User: What surface does this nanobody cover on its target, a coiled coil domain-containing protein from Pseudomonadota?

Target: MSRREEIIARLKEQLDHLNQQIDVLEAKAQQASGEAKQQYAARIAQLKEMARPANEKLGELVAAGEDRWQKIEAETEKVYKAFVHSYNYFKSQLK

Starting nanobody: DVQLQASGGGSVQAGGSLRLSCVASQNLRINALLGWYRQVPGSQRERVALIYLSATSYAGSVEGRFTISRDNAKNSIYLQMNNLKPEDSAVYYCRADEGGDYWGQGTQVTVSS

Backbone model:
């Protein structure tokens, strides 16, 4: 597995975890009403905004191919770290 | 589990076209990492094309001739193959990565000179 493929897999894994959390919240929102439903919807929106930079960077990695990805590797690492930090903070607020 | 069913392979003469299809047994996430790979007997499976959201990439040997696409409503991934060459002959596999790594059973493409 190339270095680029390793980075893609690592970022994708974190996004998959976040998407699983969205699925949980969507199921809860579907069963809820009133203010509870609105609160779940706000949490879902928060997760989607958190995922946006990571999704954009993953698309850049896919589009760049093997020739260009090295020029964006450091920026990718920054996006990855910020994403993981924000998502961990989000998870700490659910309890 | 997701099951992927690949189809659309066959025999064509050089310069011809084929369209491969891959249907998933259940809805794929919009952010699934999808691709097509190919393998000749005795060689490692090689990446042909990837798609993630709207971003695509291709192996250099097929760029300009092949196009990957997806249809979310049909849970399907496609590979349009134009200007086929004998060296494109292989078994083609679709792949989906969305929390698990899923592969189609393969579809044979044979290009004769």

Reply: It covers a mostly helical surface: a charged stretch including Glu5, Lys12 and Asp16, and a less polar one from Asn55 to Val62. All structures and binding effects here are computed, not measured. Numbering runs sequentially along each chain, with no antibody scheme.

User: What does Y52W in the binder do to the interaction?

Reply: It is predicted to loosen it greatly. Tyr52 in CDR2 packs against the target's Lys12, Leu58 and Val62 and hydrogen-bonds to Asn55. With tryptophan, no reliable pose emerges, so the cause is unclear and the starting design stays.

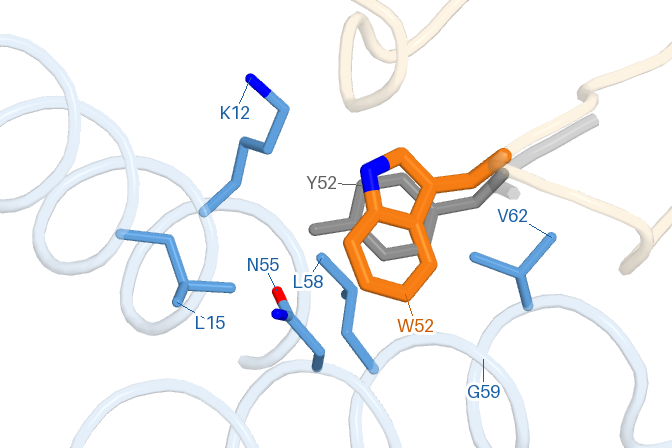
Y52W near the target's Lys12, Asn55, Leu58 and Val62, with the old side chain gray, the new one orange and target residues blue. The close-ups each come from a single predicted structure, whose polar contacts are dashed; the description keeps to bonds found in a majority of the models.

User: How does T56I affect binding strength?

Reply: Predicted strength is unaffected. Either side chain at this CDR2 position only grazes the target's Val62 and Ala63. The binder's Asn31 loses its hydrogen bond to the target's Asn19, at no evident cost.

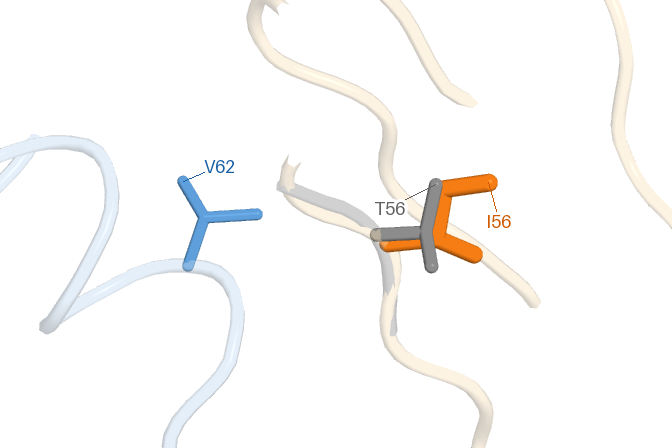
T56I beside the target's Val62.

User: Imagine a variant with N31D+D97I. How would its affinity compare?

Reply: Its predicted affinity is higher, making it the best design so far. In CDR3, Ile97 keeps a backbone hydrogen bond to the target's Lys12, packs against Ala9 and Lys12, and removes a negative charge near Asp16. In CDR1, Asp31 trades the bond to Asn19 for a backbone bond to Lys12, though it brings its own charge near Asp16. The binder's framework Tyr37 also gains contact with Met1 and Glu5. The added packing plausibly helps, but neither mutation is isolated.

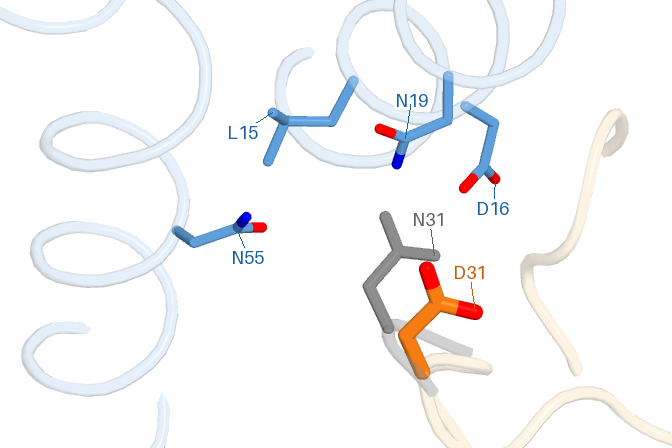
N31D near the target's Leu15, Asp16, Asn19 and Asn55.

User: What effect does R29K+G99Q have on that design's affinity?

Reply: None is discernible in the prediction. Lys29 in CDR1, like the arginine, only brushes the target's Asp23. Gln99 in CDR3 keeps the backbone bond to Asp16 and adds packing on Asp16 and Gln20, without evident benefit.

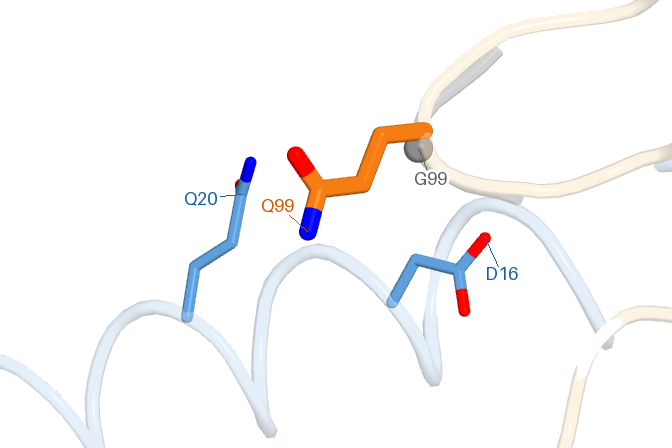
G99Q with the target's Asp16 and Gln20.

User: Does R29N give better affinity than the best design so far?

Reply: No, predicted affinity is about equal. Asparagine gives up the faint contact with the target's Asp23, suggesting that this design does not rely on a positive charge there.

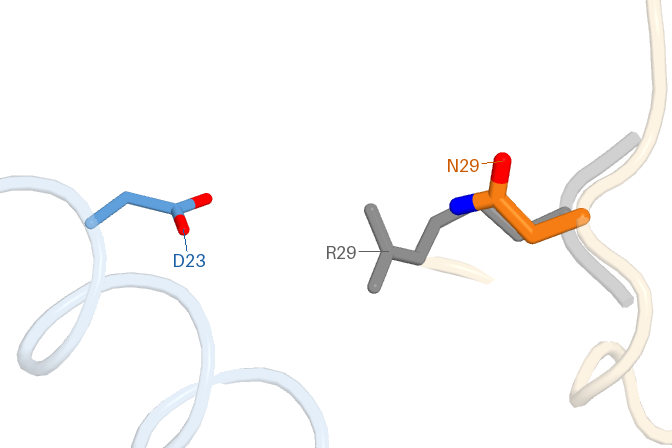
R29N and the target's Asp23.

User: Is binding lower or higher after L33P+Y52K?

Reply: Far lower, by prediction, with no dependable pose. The binder's Leu33 in CDR1 and Tyr52 both pack against the target's Lys12, and Tyr52 also covers Leu58, Gly59 and Val62. Proline may distort the loop, and lysine puts a charge by a largely nonpolar patch; either could be responsible.

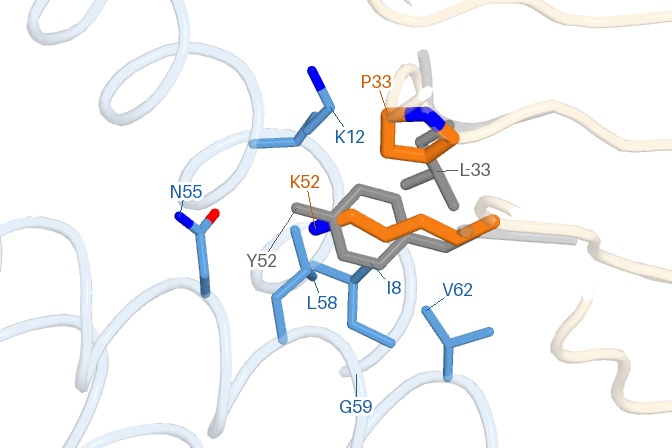
L33P+Y52K overlaid on the earlier design's pose, near the target's Ile8, Lys12, Leu58 and Val62.

User: What does L33R alone do to the interaction?

Reply: It loosens it sharply in the model, again leaving no reliable pose. Leucine lies against the target's Lys12, so arginine probably replaces useful nonpolar packing with repulsion between positive charges.

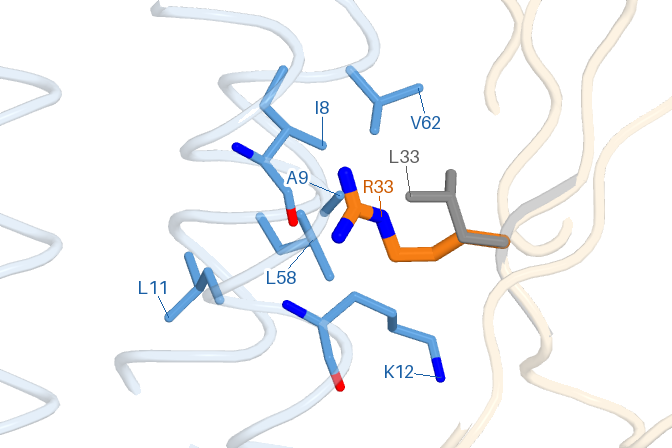
L33R overlaid on the earlier design's pose, near the target's Ile8, Lys12 and Leu58.

User: What is the impact of S57R on binding strength?

Reply: Predicted strength decreases. Ser57 in CDR2 hydrogen-bonds to the backbone of the target's Val62 and packs on Ala63. Arginine keeps that bond and gains a salt bridge to Glu5, but presses against Val62 and the positive Arg4. Its bulk and that repulsion may outweigh the salt bridge.

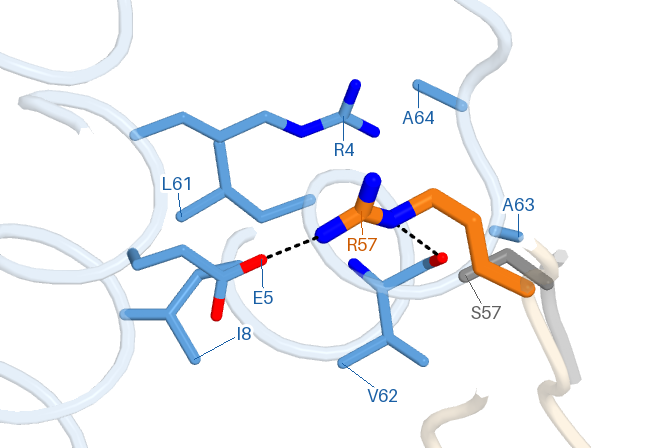
S57R among the target's Arg4, Glu5, Val62 and Ala63.

User: How would a variant differing only by D31S compare?

Reply: Its predicted affinity is comparable. Serine keeps the backbone bond to the target's Lys12 and removes a like charge near Asp16. Meanwhile, the binder's Glu98 gains a salt bridge to Lys12 but approaches Asp16 itself. Aspartate seems dispensable at 31, though it stays in the best design so far.

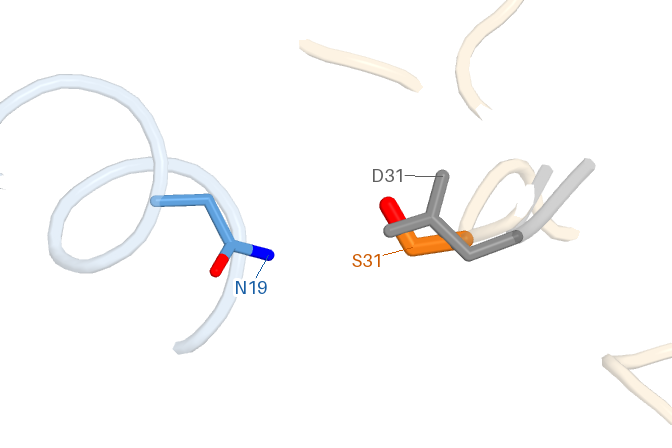
D31S near the target's Asn19.

User: How does I97R+G100R affect affinity?

Reply: There is no discernible predicted effect. Arg97 only skims the target's Ile8, Ala9, Lys12 and Asp16, losing isoleucine's packing and backbone bond, while Arg100 in CDR3 finds no lasting partner. The binder's Asp31 and Asp101 no longer sit near the target's acidic Asp16 and Glu13, which may compensate.

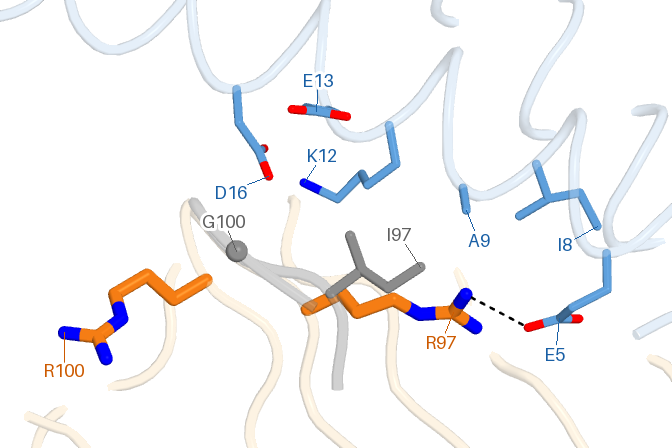
I97R+G100R near the target's Ala9, Lys12, Glu13 and Asp16.

User: Does Y52W improve affinity when made on the N31D+D97I design?

Reply: Yes, predicted affinity is better, and this becomes the best design so far. Trp52 loses tyrosine's hydrogen bond to the target's Asn55 and its Lys12 contact, but packs across Asn55, Leu58, Gly59 and Val62. A broad ring plausibly suits the flat surface left by glycine. The same mutation fares badly in the starting design, so its value apparently depends on the residues at 31 and 97.

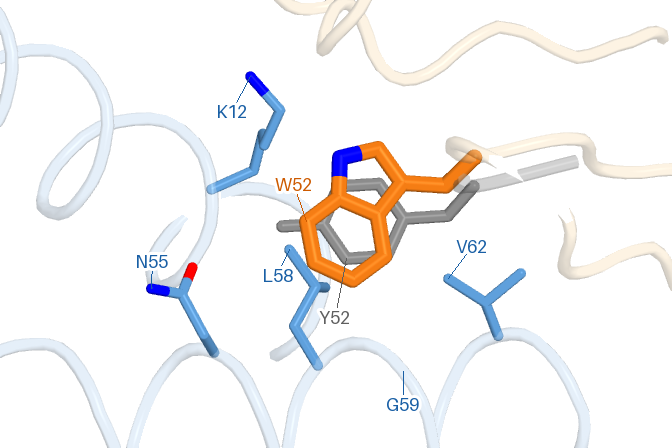
Y52W with the target's Lys12, Asn55, Leu58, Gly59 and Val62.

User: Is binding lower or higher after adding T56I+E98Q?

Reply: It is predicted to be higher, and both mutations are carried forward. Ile56 just grazes the target's Ala63, and Gln98 in CDR3, like the glutamate, just grazes Lys12 and Asp16. The binder's Trp52 now packs on Lys12. Removing an acid near Asp16 may help, but T56I was neutral only in a different background, so the credit cannot be divided.

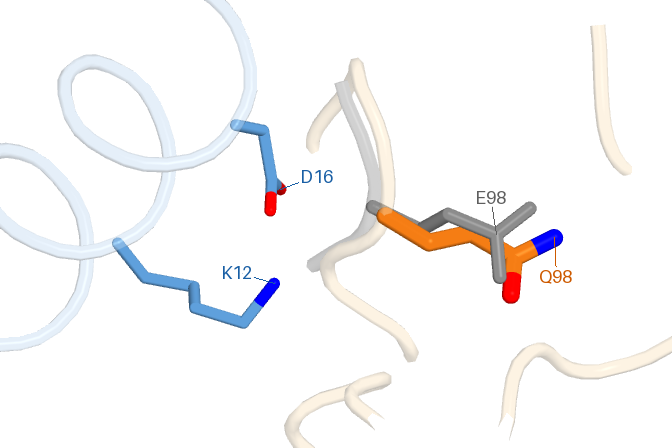
E98Q near the target's Lys12 and Asp16.

User: What does S57G do to the interaction?

Reply: It tightens it in the prediction, giving a new best design so far. Glycine gives up serine's bond to the target's Val62 and its packing on Ala63. Elsewhere, the binder's Leu33 gains contact with Leu58, while Trp52 loses Val62 and Asp101 loses a backbone bond to Glu13. These contacts do not clearly explain the gain; perhaps a smaller, more flexible residue lets the binder settle differently.

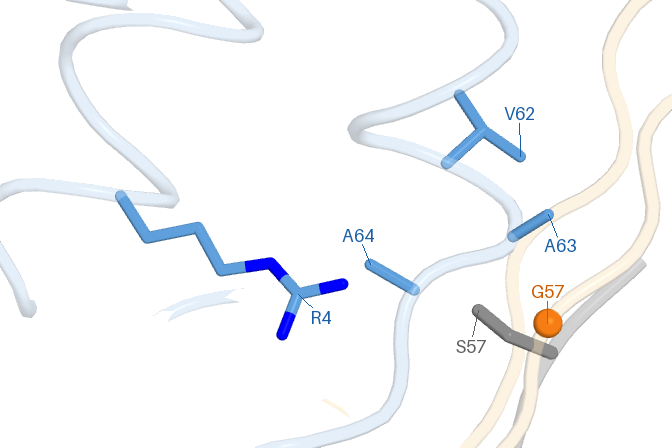
S57G near the target's Arg4, Val62 and Ala63.

User: What impact does I51V have on binding strength?

Reply: Modelled strength is unaffected. This CDR2 residue hardly reaches the target's Val62 either way, so trimming it changes little.

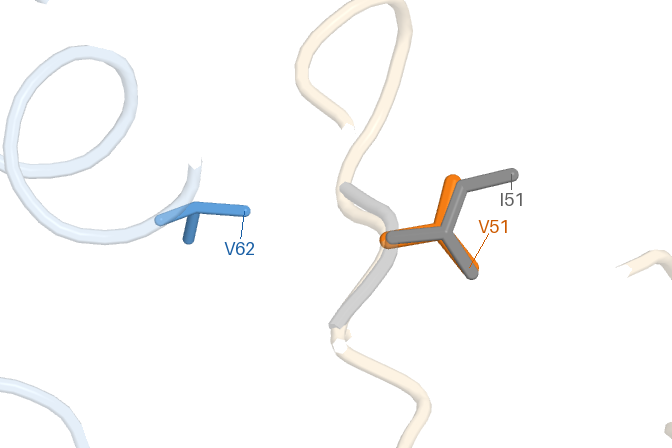
I51V and the target's Val62.

User: How would a variant with G57P+I97F compare?

Reply: Its predicted affinity is much lower. Pro57 packs on the target's Val62 and Ala63, and Phe97 adds Glu13 to isoleucine's contacts. However, the binder's Trp52 and Ala55 both leave Gly59, and Leu33 leaves Leu58. Despite new contacts with Leu15 and Asn55, the rigid proline or the bulky ring may be pushing the binder into a poorer fit.

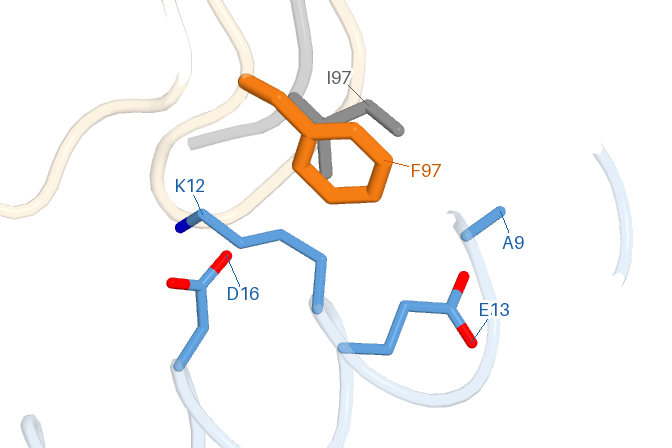
I97F with the target's Ala9, Lys12, Glu13 and Asp16.

User: What is the effect of A55R+G99I on affinity?

Reply: No clear change is predicted. Arg55 in CDR2 keeps alanine's packing on the target's Gly59 and Val62 and adds a hydrogen bond to the Gly59 backbone. Ile99 keeps the backbone bond to Asp16 and packs on Asp16 and Gln20, as glutamine does. Both sites seem to have room, but filling it brings no net gain.

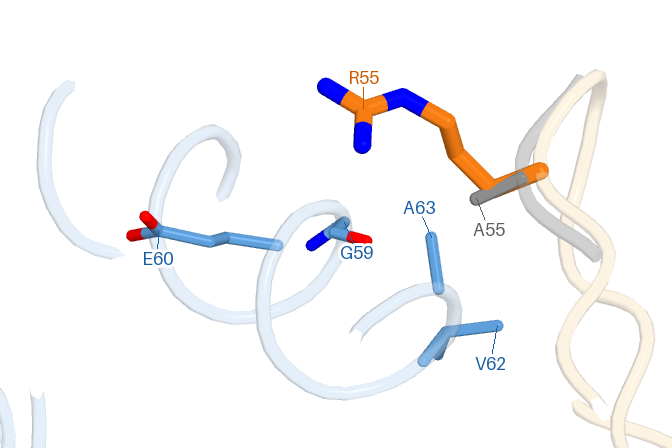
A55R near the target's Gly59, Glu60 and Val62.

User: Does D31H+I97E give better affinity?

Reply: No, predicted affinity is far poorer, and no trustworthy pose remains. Both original residues make backbone bonds to the target's Lys12. Glutamate would replace Ile97's packing with an acid near Glu13 and Asp16, a plausible penalty, though the larger His31 could also contribute.

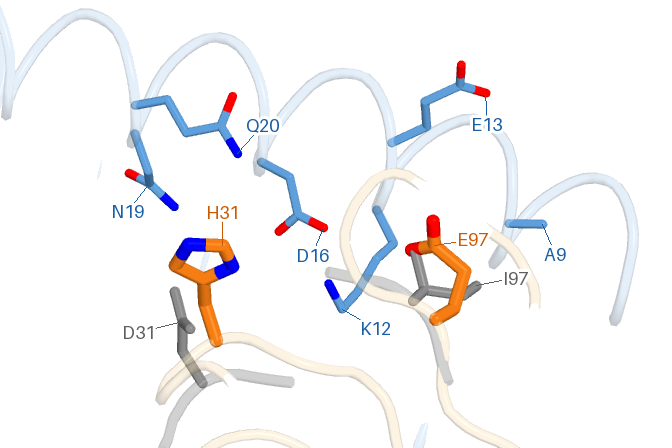
D31H+I97E near the target's Ala9, Lys12, Glu13 and Asp16.

User: Is binding lower or higher after R95K+I97L?

Reply: Lower, according to the prediction. Lys95 in CDR3 keeps a faint touch on the target's Met1 but loses one on Ala9. Leu97 makes the same contacts as isoleucine, yet the binder's Trp52 loses its packing on Lys12. Side-chain shape may matter here, though either mutation could cause the shift.

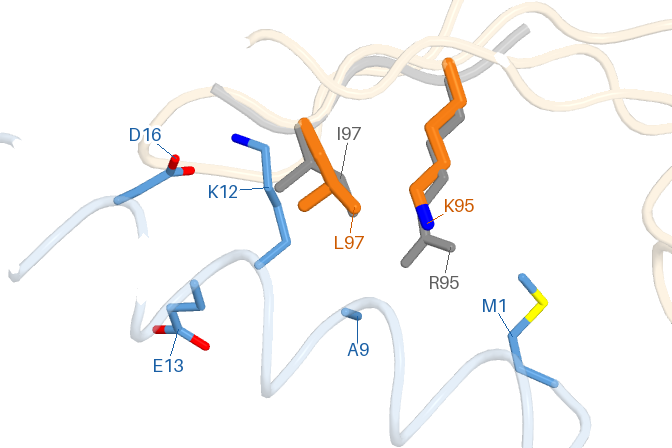
R95K+I97L near the target's Met1, Ala9 and Lys12.

User: What does L50I do to the interaction?

Reply: Nothing notable; the modelled interaction holds. Either residue at this CDR2 position packs against the target's Val62, and the binder's Leu33 gains contact with Ile8 to no apparent advantage. Leucine stays.

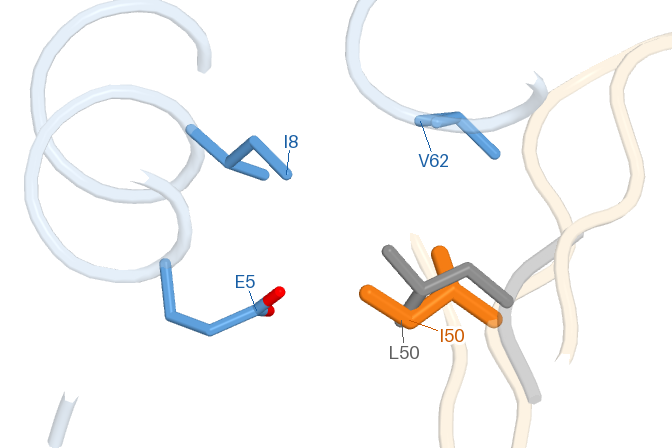
L50I near the target's Glu5, Ile8 and Val62.

User: Which design is best overall?

Reply: The one carrying N31D+Y52W+T56I+S57G+D97I+E98Q. It has a confidently modelled interface and is predicted to bind far better than the start.

Final nanobody: DVQLQASGGGSVQAGGSLRLSCVASQNLRIDALLGWYRQVPGSQRERVALIWLSAIGYAGSVEGRFTISRDNAKNSIYLQMNNLKPEDSAVYYCRAIQGGDYWGQGTQVTVSS

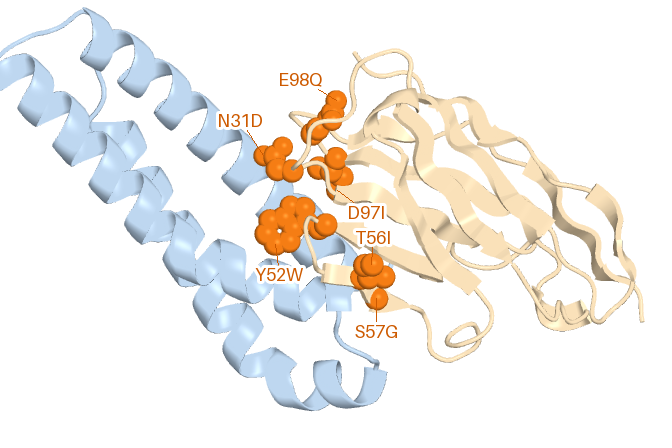
The final complex, with the target pale blue, the binder pale orange and side chains that differ from the start as orange spheres.

User: What does this target want from a binder?

Reply: The predictions favor nonpolar packing around the target's Lys12 and the patch from Asn55 to Val62. The binder supplies it with leucine at 33, isoleucine at 97, leucine or isoleucine at 50, and tryptophan at 52, which helps only once N31D+D97I is present. Glycine is preferred at 57. Binder positions 31, 97 and 99 make backbone bonds to Lys12 or Asp16, while framework Tyr37, Arg47 and Trp103 cover the target's Met1 and Glu5. Binder positions 29, 51, 55 and 99 tolerate the substitutions tried.

The predictions argue against arginine at binder positions 33 and 57. Proline at 33 or 57, lysine at 52, and glutamate, phenylalanine or leucine at 97 also warrant caution, though each appears only in a pair of mutations. Extra contacts alone are a poor guide: the predictions seem to favor side chains that leave the central packing undisturbed.